# Nanobody mutations at the surface of a Campylobacter MIP18 family-like protein

The surface covered by this nanobody combines loops and neighbouring helices of its target, a MIP18 family-like domain-containing protein from *Campylobacter*. All structures and binding effects described here are computed, not measured.

Target sequence: MIDKIYNELSKVVDPEIGFDIVSLGLIYDVKMQGDKAIVTMTFSTKSCPLHELILEWVQNAVQNVAKECEINLVWEPAWDISMAKEEVRNQLR

Starting nanobody: QLQLVESGGGLVQAGGSMRLSCAASRNADFLYMGWHRQAPGKQRELVAKIFLDGPSYADSVKGRFTISRDNTKNTVYLQMNSLKVEDTAVYYCAAVTYDDPPMYWGQGTQVTVSS

Structure prediction before any mutation:
């Protein structure tokens, strides 16, 4: 179940950076409470006007495989590029 | 769904100029339009992008390359000036639309800069 959720989340691109939110390290945790997936995540910037749209995309993606989705949007720890996969960091140099 | 087709690549001498075009198959609200490149034996790298009408550039191309878009033609351009041999690569157009979350990619166009 959790592996399928990560697969669906990897289809969601952060349109400011141009890479998927999983490879960027924006997904801090995914766990199940019964039939509900709880996704703990953040964004690369606090001021992006597209946060609501991206959260909608995340919820829809998770609900392709889970009955319910709850998003726990957090700002601590603050995201930085070191949290991204090495291959993404190399492409952004 | 959305198709991106690059054009304008080819052979050019160092110090020369070239303009790449990327045509989208339909009109859409684009959140991201960008150019990436991949040189032989290297990873793909971002060259230039437009995010919410704000252009940005890789350090290696600042002052030499200009990204622009023509909303009436669903087209993004990359104007490349003062070309260097190191700019030799396959150049890919990429886009994200408001309609769905995936990034769309073109097939690429070869740019070869000869000394």
């Amino acid at each position: 179940m959790i592996d399928k959720i990560y697969n669906e989340l990897s289809k969601v691109v952060d349109p400011e950076i141009g890479f998927d939110i999983v490879s960027l390290g924006l997904i801090y945790d995914v766990k199940m409470q019964g039939d509900k997936a709880i996704v703990t995540m953040t964004f690369s910037t606090k001021s992006c006007p597209l946060h609501e749209l991206i959260l909608e995309w995340v919820q829809n993606a998770v609900q392709n495989v889970a009955k319910e989705c709850e998003i726990n949007l957090v700002w601590e720890p603050a995201w930085d590029i070191s949290m991204a996969k090495e291959e993404v960091r190399n492409q952004l140099r | 769904q959305l198709q991106l087709v690059e054009s304008g690549g080819g052979l050019v001498q160092a110090g020369g100029s070239m303009r790449l075009s990327c045509a989208a198959s339909r009109n859409a609200d684009f959140l991201y339009m960008g150019w990436h490149r991949q040189a032989p034996g290297k990873q793909r790298e971002l060259v230039a992008k437009i995010f919410l009408d704000g252009p940005s550039y890789a350090d290696s191309v600042k002052g030499r390359f200009t990204i622009s878009r023509d909303n009436t033609k669903n087209t993004v351009y990359l104007q490349m000036n003062s070309l260097k041999v190191e700019d030799t690569a396959v150049y890919y157009c990429a886009a994200v639309t408001y309609d769905d979350p995936p990034m769309y990619w073109g097939q690429g166009t070869q740019v070869t800069v000869s000394s």

Numbering is sequential along each chain, without an antibody scheme. One target loop presents Val12, Val13, Pro15, Glu16 and Gly18, while Pro49 and the helical residues Leu50, Leu53 and Trp57 offer a hydrophobic surface nearby. All three complementarity-determining regions (CDRs) of the starting nanobody meet this site, and its framework reaches target Asn90 and Gln91. This design is the first running best, and each mutant is built on and compared with the running best of the moment.

## Asp99 to Glu

The first mutation modeled is Asp99 to Glu, and it appears to leave binding essentially unaffected. In CDR3, Asp99 has no stable target contact, and the longer glutamate keeps the charge while only grazing target Trp57. Aspartate is retained.

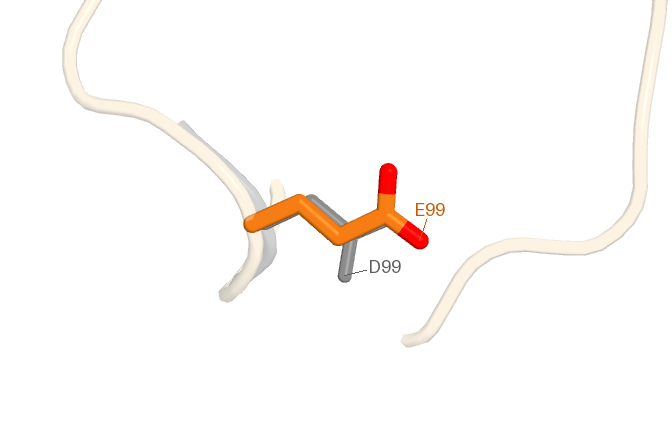
Asp99 to Glu, with the old side chain gray and the new orange; target residues, blue elsewhere, are too distant to be drawn. Throughout, dashed lines are the polar contacts of just the one model drawn; a bond that most other predictions lack is treated as absent in the text.

## Asp100 to Ile

With Asp100 to Ile introduced, predicted affinity falls sharply. This CDR3 aspartate only brushes target Trp57, and the mutant cannot be placed reliably, so contacts do not explain the loss. A β-branched hydrophobic residue may disturb the loop's shape.

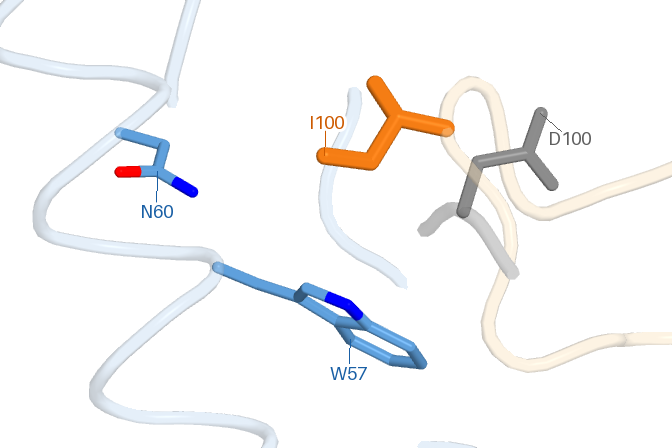
Asp100 to Ile, overlaid on the earlier pose, with target Trp57 and Asn60.

## Lys49 to Ile

Were the binder to take on Lys49 to Ile, the expected result would be a large loss of binding. Lys49 in CDR2 donates a hydrogen bond to the backbone of target Glu16. An isoleucine side chain cannot do so, which may be why no dependable pose emerges.

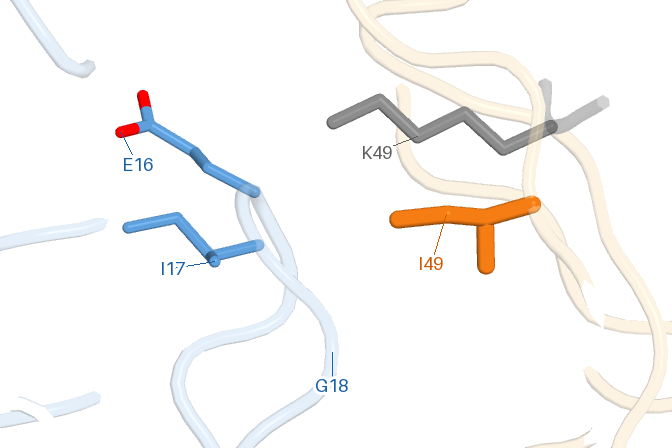
Lys49 to Ile beside target Glu16, Ile17 and Gly18.

## Phe51 to Trp and Asp100 to Ile

Modeled together, Phe51 to Trp and Asp100 to Ile appear to impair binding severely. Phe51 in CDR2 rests against target Pro15, Glu16 and Leu50, whereas the mutant's placement is uncertain. Because Ile100 is already very damaging alone, the effect of the larger ring cannot be judged.

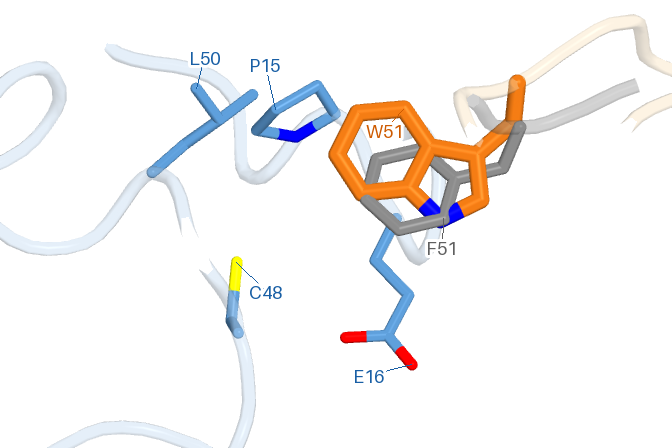
Phe51 to Trp with target Pro15, Glu16, Cys48 and Leu50.

## Thr97 to Lys

On mutation of Thr97 to Lys, computed affinity falls. Thr97 in CDR3 has only marginal contact with target Trp57, and the mutant lacks a trustworthy pose, so the contacts leave the cause open. The starting design remains the running best.

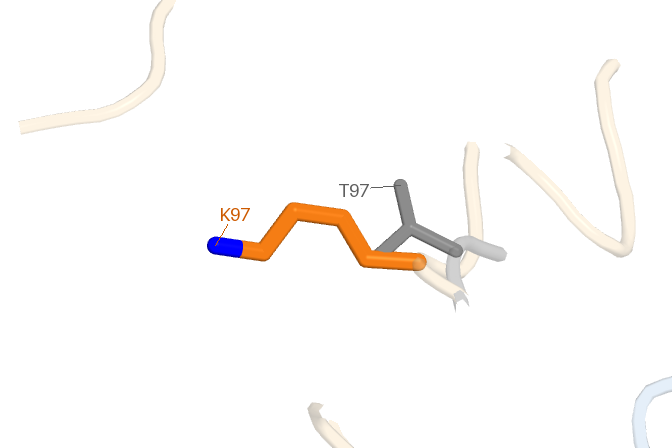
Thr97 to Lys, with no target residue near enough to draw.

## Tyr32 to Arg

Changing Tyr32 to Arg would, by prediction, improve binding. In CDR1, the tyrosine lies against target Pro15 and Gly18, whereas arginine hydrogen-bonds to the backbone of Pro15 and Glu16. Its guanidinium group suits exposed loop carbonyls, which plausibly outweighs two losses: binder Leu46 gives up its backbone hydrogen bond with target Gln91, and binder Val96 its packing against target Val13 and Pro15. This mutant becomes the running best.

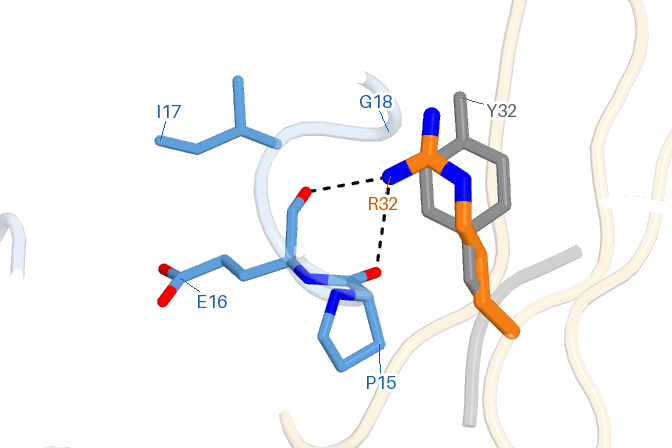
Tyr32 to Arg beside target Pro15, Glu16, Ile17 and Gly18.

## Phe51 to Asn

What is modeled here is Phe51 to Asn, and it appears to weaken binding greatly. No reliable pose is obtained. A small polar amide probably cannot replace the ring that covers target Pro15, Glu16 and Leu50.

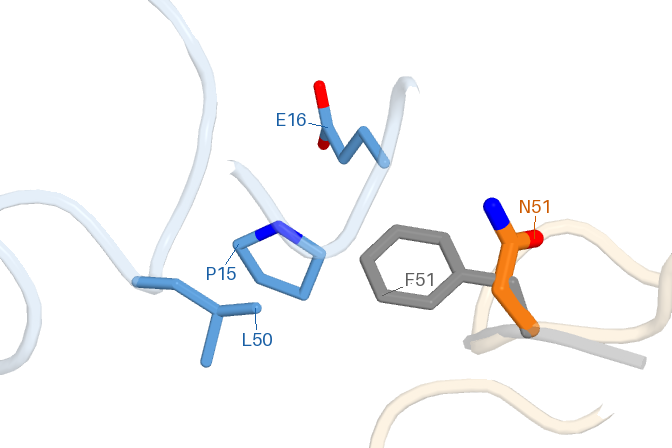
Phe51 to Asn with target Pro15, Glu16 and Leu50.

## Pro55 to Thr and Met103 to Leu

With Pro55 to Thr and Met103 to Leu introduced, predicted affinity drops steeply. Pro55 in CDR2 has no consistent target contact, while Met103 in CDR3 lies against target Val13 and Gly18. The mutant's contacts are uncertain, and either a loosened CDR2 or a poorly fitting branched leucine could be responsible.

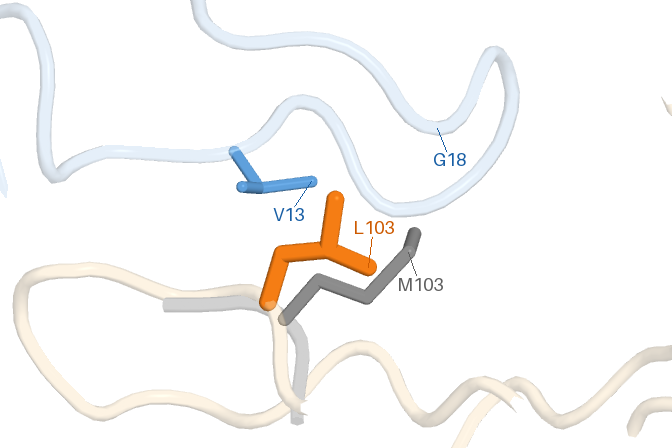
Met103 to Leu, superposed on the earlier pose, with target Val13 and Gly18.

## Leu31 to Ile

Were Leu31 changed to Ile, the predicted result would be stronger binding. In the running best, this CDR1 leucine contacts target Pro15 and Leu50; isoleucine keeps both and adds Trp57. Binder Val96 also regains target Pro15, and binder Tyr98 gains target Leu50. Moving the side-chain branch seems to improve the hydrophobic fit, and Ile31 is carried forward with Arg32.

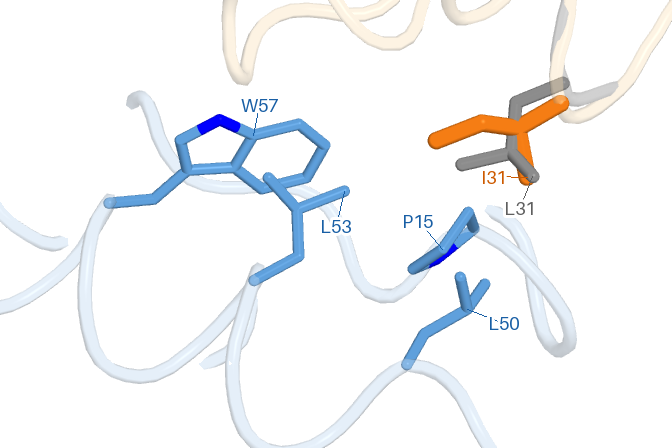
Leu31 to Ile among target Pro15, Leu50, Leu53 and Trp57.

## Arg32 to Tyr

The reversion of Arg32 to Tyr, as modeled, appears to impair binding. Hydrogen bonds to the backbone of target Pro15 and Glu16 give way to packing against Gly18 alone, supporting the inference that those bonds underlie the preference for arginine.

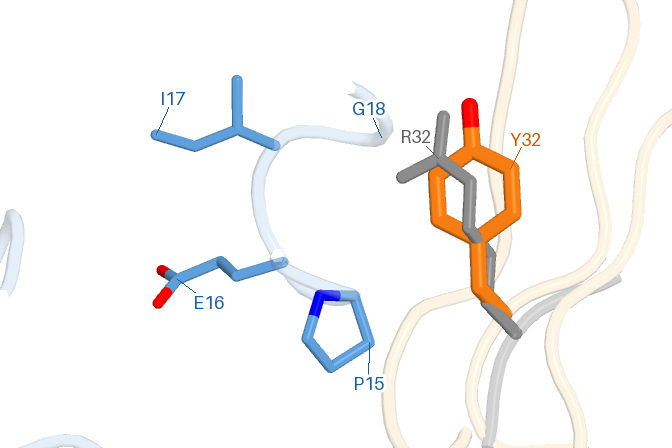
Arg32 to Tyr beside target Pro15, Glu16, Ile17 and Gly18.

## Ile31 to Phe and Arg32 to Trp

With Ile31 to Phe and Arg32 to Trp in place, computed affinity falls markedly, and no convincing pose remains. Two bulky rings may crowd target Pro15, and the arginine that bonds to the target backbone is gone. The contribution of each mutation is unresolved.

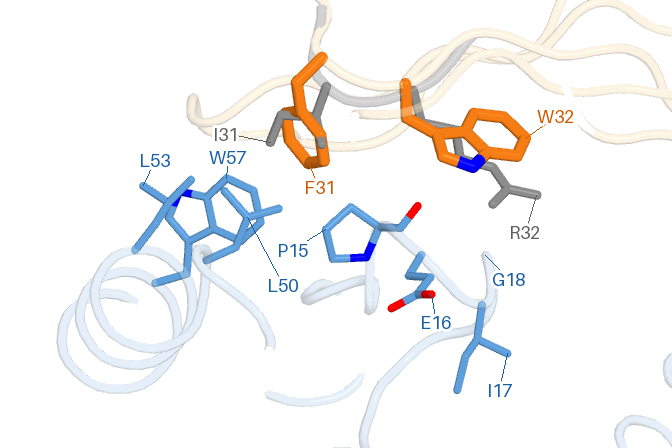
Ile31 to Phe and Arg32 to Trp, overlaid on the earlier pose, with target Pro15 through Gly18, Leu50, Leu53 and Trp57.

## Asp99 to Glu alongside Ile31 and Arg32

Were the running best to take on Asp99 to Glu, no appreciable change in binding would be expected. Neither acid engages the target steadily, so the extra methylene presumably matters little. Asp99 stays.

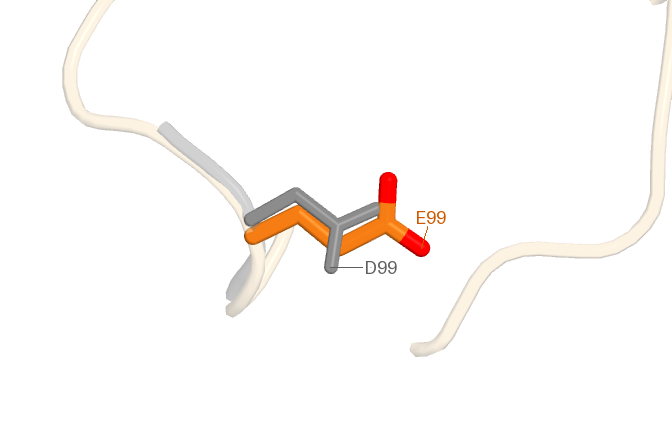
Asp99 to Glu, with no target residue within drawing range.

## Phe51 to Asn and Pro102 to Trp

Modeled in this case are Phe51 to Asn and Pro102 to Trp, which together appear to impair binding. Asn51 only skims target Glu16, losing the ring's packing, and binder Gln43 no longer rests on target Gln91. In CDR3, Trp102 is as peripheral to target Lys11 and Val13 as proline is. The loss is milder than for Asn51 alone, but the backgrounds differ, so tryptophan cannot be credited.

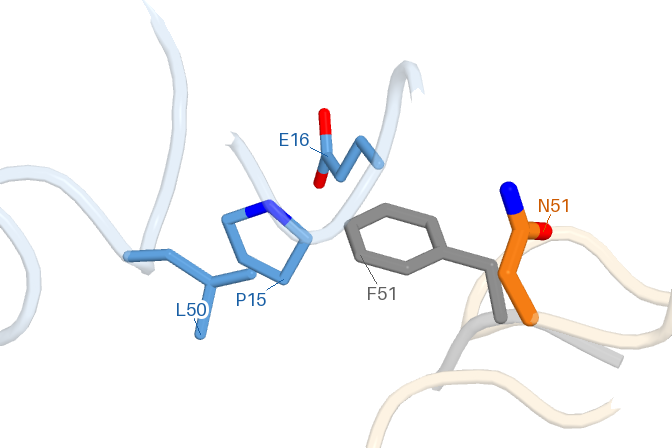
Phe51 to Asn near target Pro15, Glu16 and Leu50.

## Leu52 to Phe

With Leu52 to Phe introduced, predicted affinity declines. Both residues contact target Pro49 and Leu50 from CDR2, but binder Tyr98 loses its contact with that leucine. The larger ring may disturb neighbouring packing without gaining a partner.

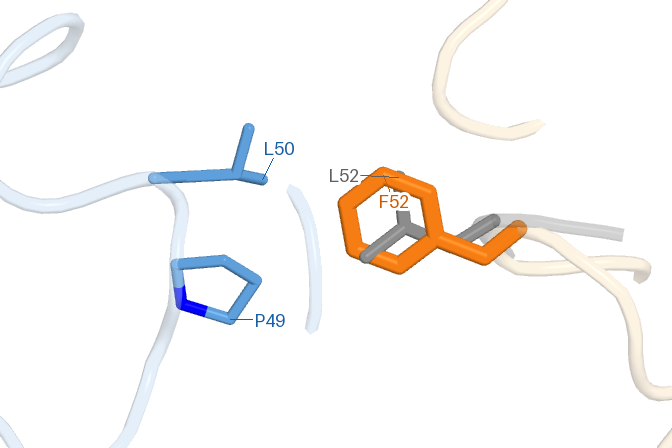
Leu52 to Phe against target Pro49 and Leu50.

## Val96 to Trp

Mutating Val96 to Trp would bring a large predicted loss of binding. This CDR3 valine sits against target Pro15, and the mutant has no well-defined pose. A rigid indole is probably too bulky for the space.

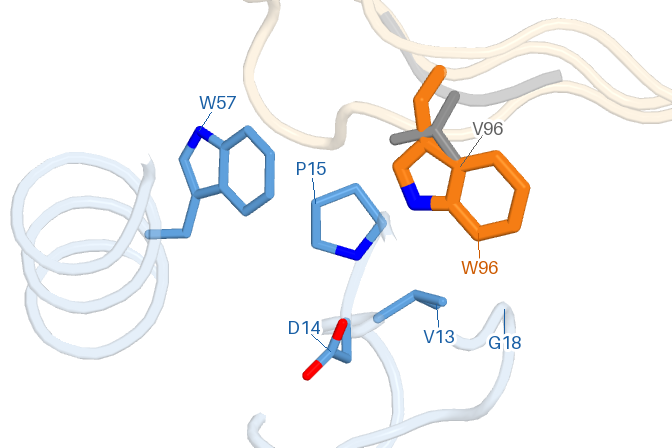
Val96 to Trp with target Val13, Asp14, Pro15, Gly18 and Trp57.

## Val96 to Met and Pro102 to Thr

When Val96 to Met and Pro102 to Thr are modeled together, they appear to enhance binding. Where valine meets only target Pro15, the longer, flexible methionine also reaches Val13 and Trp57. Thr102, like proline, merely brushes target Lys11 and Val13. The new packing offers a possible explanation, but neither mutation is tested alone, so the gain belongs to the pair. Both enter the running best.

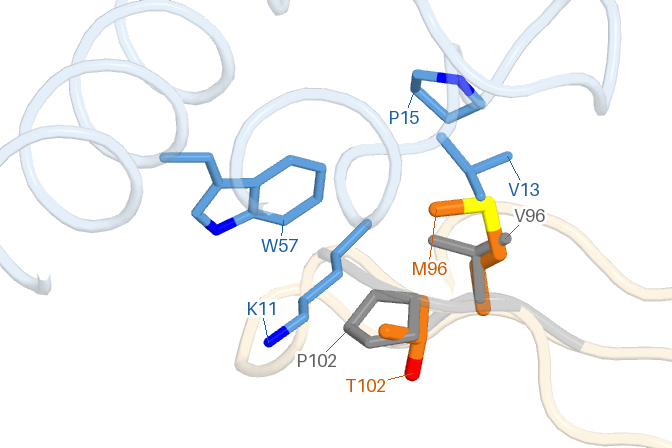
Val96 to Met and Pro102 to Thr with target Lys11, Val13, Pro15 and Trp57.

## Arg32 to Tyr alongside Met96 and Thr102

With Arg32 to Tyr introduced in this background, predicted affinity again falls. Tyrosine makes only glancing contact with target Pro15, Glu16 and Gly18. A hydrogen bond gained between binder Gln43 and target Asn90 apparently does not compensate for those that arginine supplies.

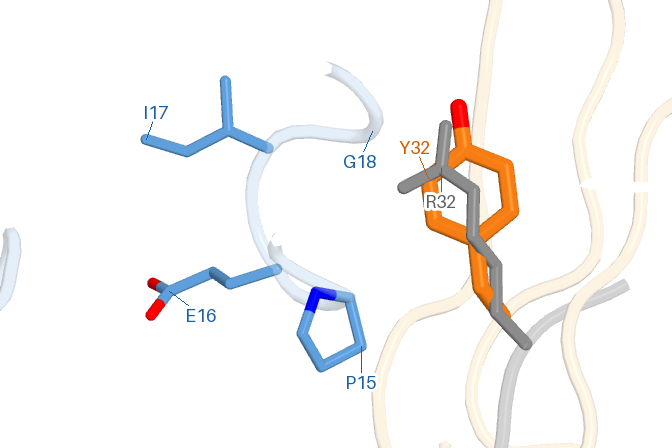
Arg32 to Tyr near target Pro15, Glu16, Ile17 and Gly18.

## Leu52 to Val and Met96 to Phe

Were the binder to take on Leu52 to Val and Met96 to Phe, the computed result would be far weaker binding, without a credible pose. Valine may fall short of target Pro49 and Leu50, while phenylalanine may fit poorly among target Val13, Pro15 and Trp57. These effects cannot be separated.

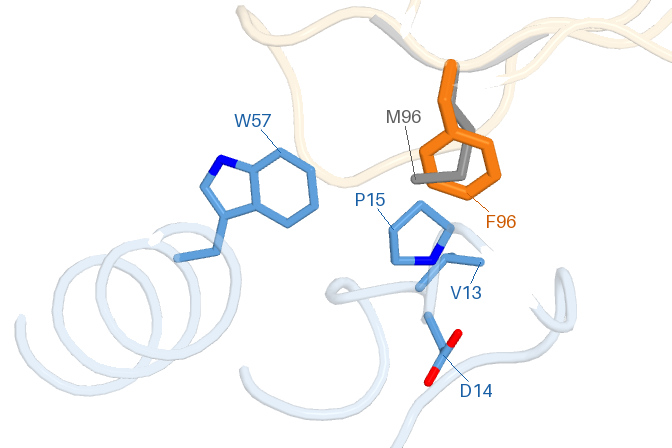
Met96 to Phe with target Val13, Asp14, Pro15 and Trp57.

## The final design and the target's preferences

The best design overall carries Leu31 to Ile, Tyr32 to Arg, Val96 to Met and Pro102 to Thr. It is predicted to bind far better than the starting nanobody, and its interface is modeled with confidence.

Final sequence: QLQLVESGGGLVQAGGSMRLSCAASRNADFIRMGWHRQAPGKQRELVAKIFLDGPSYADSVKGRFTISRDNTKNTVYLQMNSLKVEDTAVYYCAAMTYDDPTMYWGQGTQVTVSS

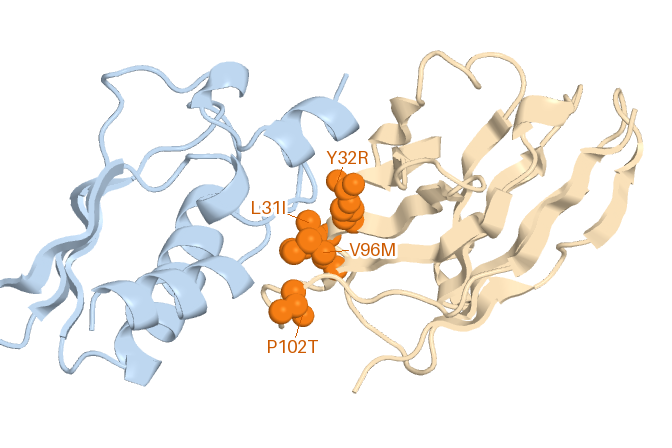
The final complex, with the target pale blue, the binder pale orange and side chains differing from the start as orange spheres.

The predictions favor a binder that hydrogen-bonds to the target's loop backbone and surrounds it with hydrophobic packing. Long, basic donors suit binder positions 32 and 49: Arg32 bonds to target Pro15 and Glu16, and Lys49 to Glu16. Binder Pro101, never varied here, adds a backbone bond to target Val13 and rests against Val12 and Trp57.

Around target Pro15 and Trp57, the favored binder residues are aliphatic: Ile31 and, as tested with Thr102, Met96. Near target Leu50, the predictions prefer an aromatic Phe51 and a moderately sized Leu52. Binder Tyr98 extends the packing to target Leu53, and binder Met103 to target Gly18.

The same predictions argue against aromatic residues at binder positions 32, 52 and 96, a small polar residue at 51, and isoleucine at 49. Position 99 accepts either acid, but sparse contact does not guarantee tolerance, since Thr97 to Lys and Asp100 to Ile both weaken predicted binding.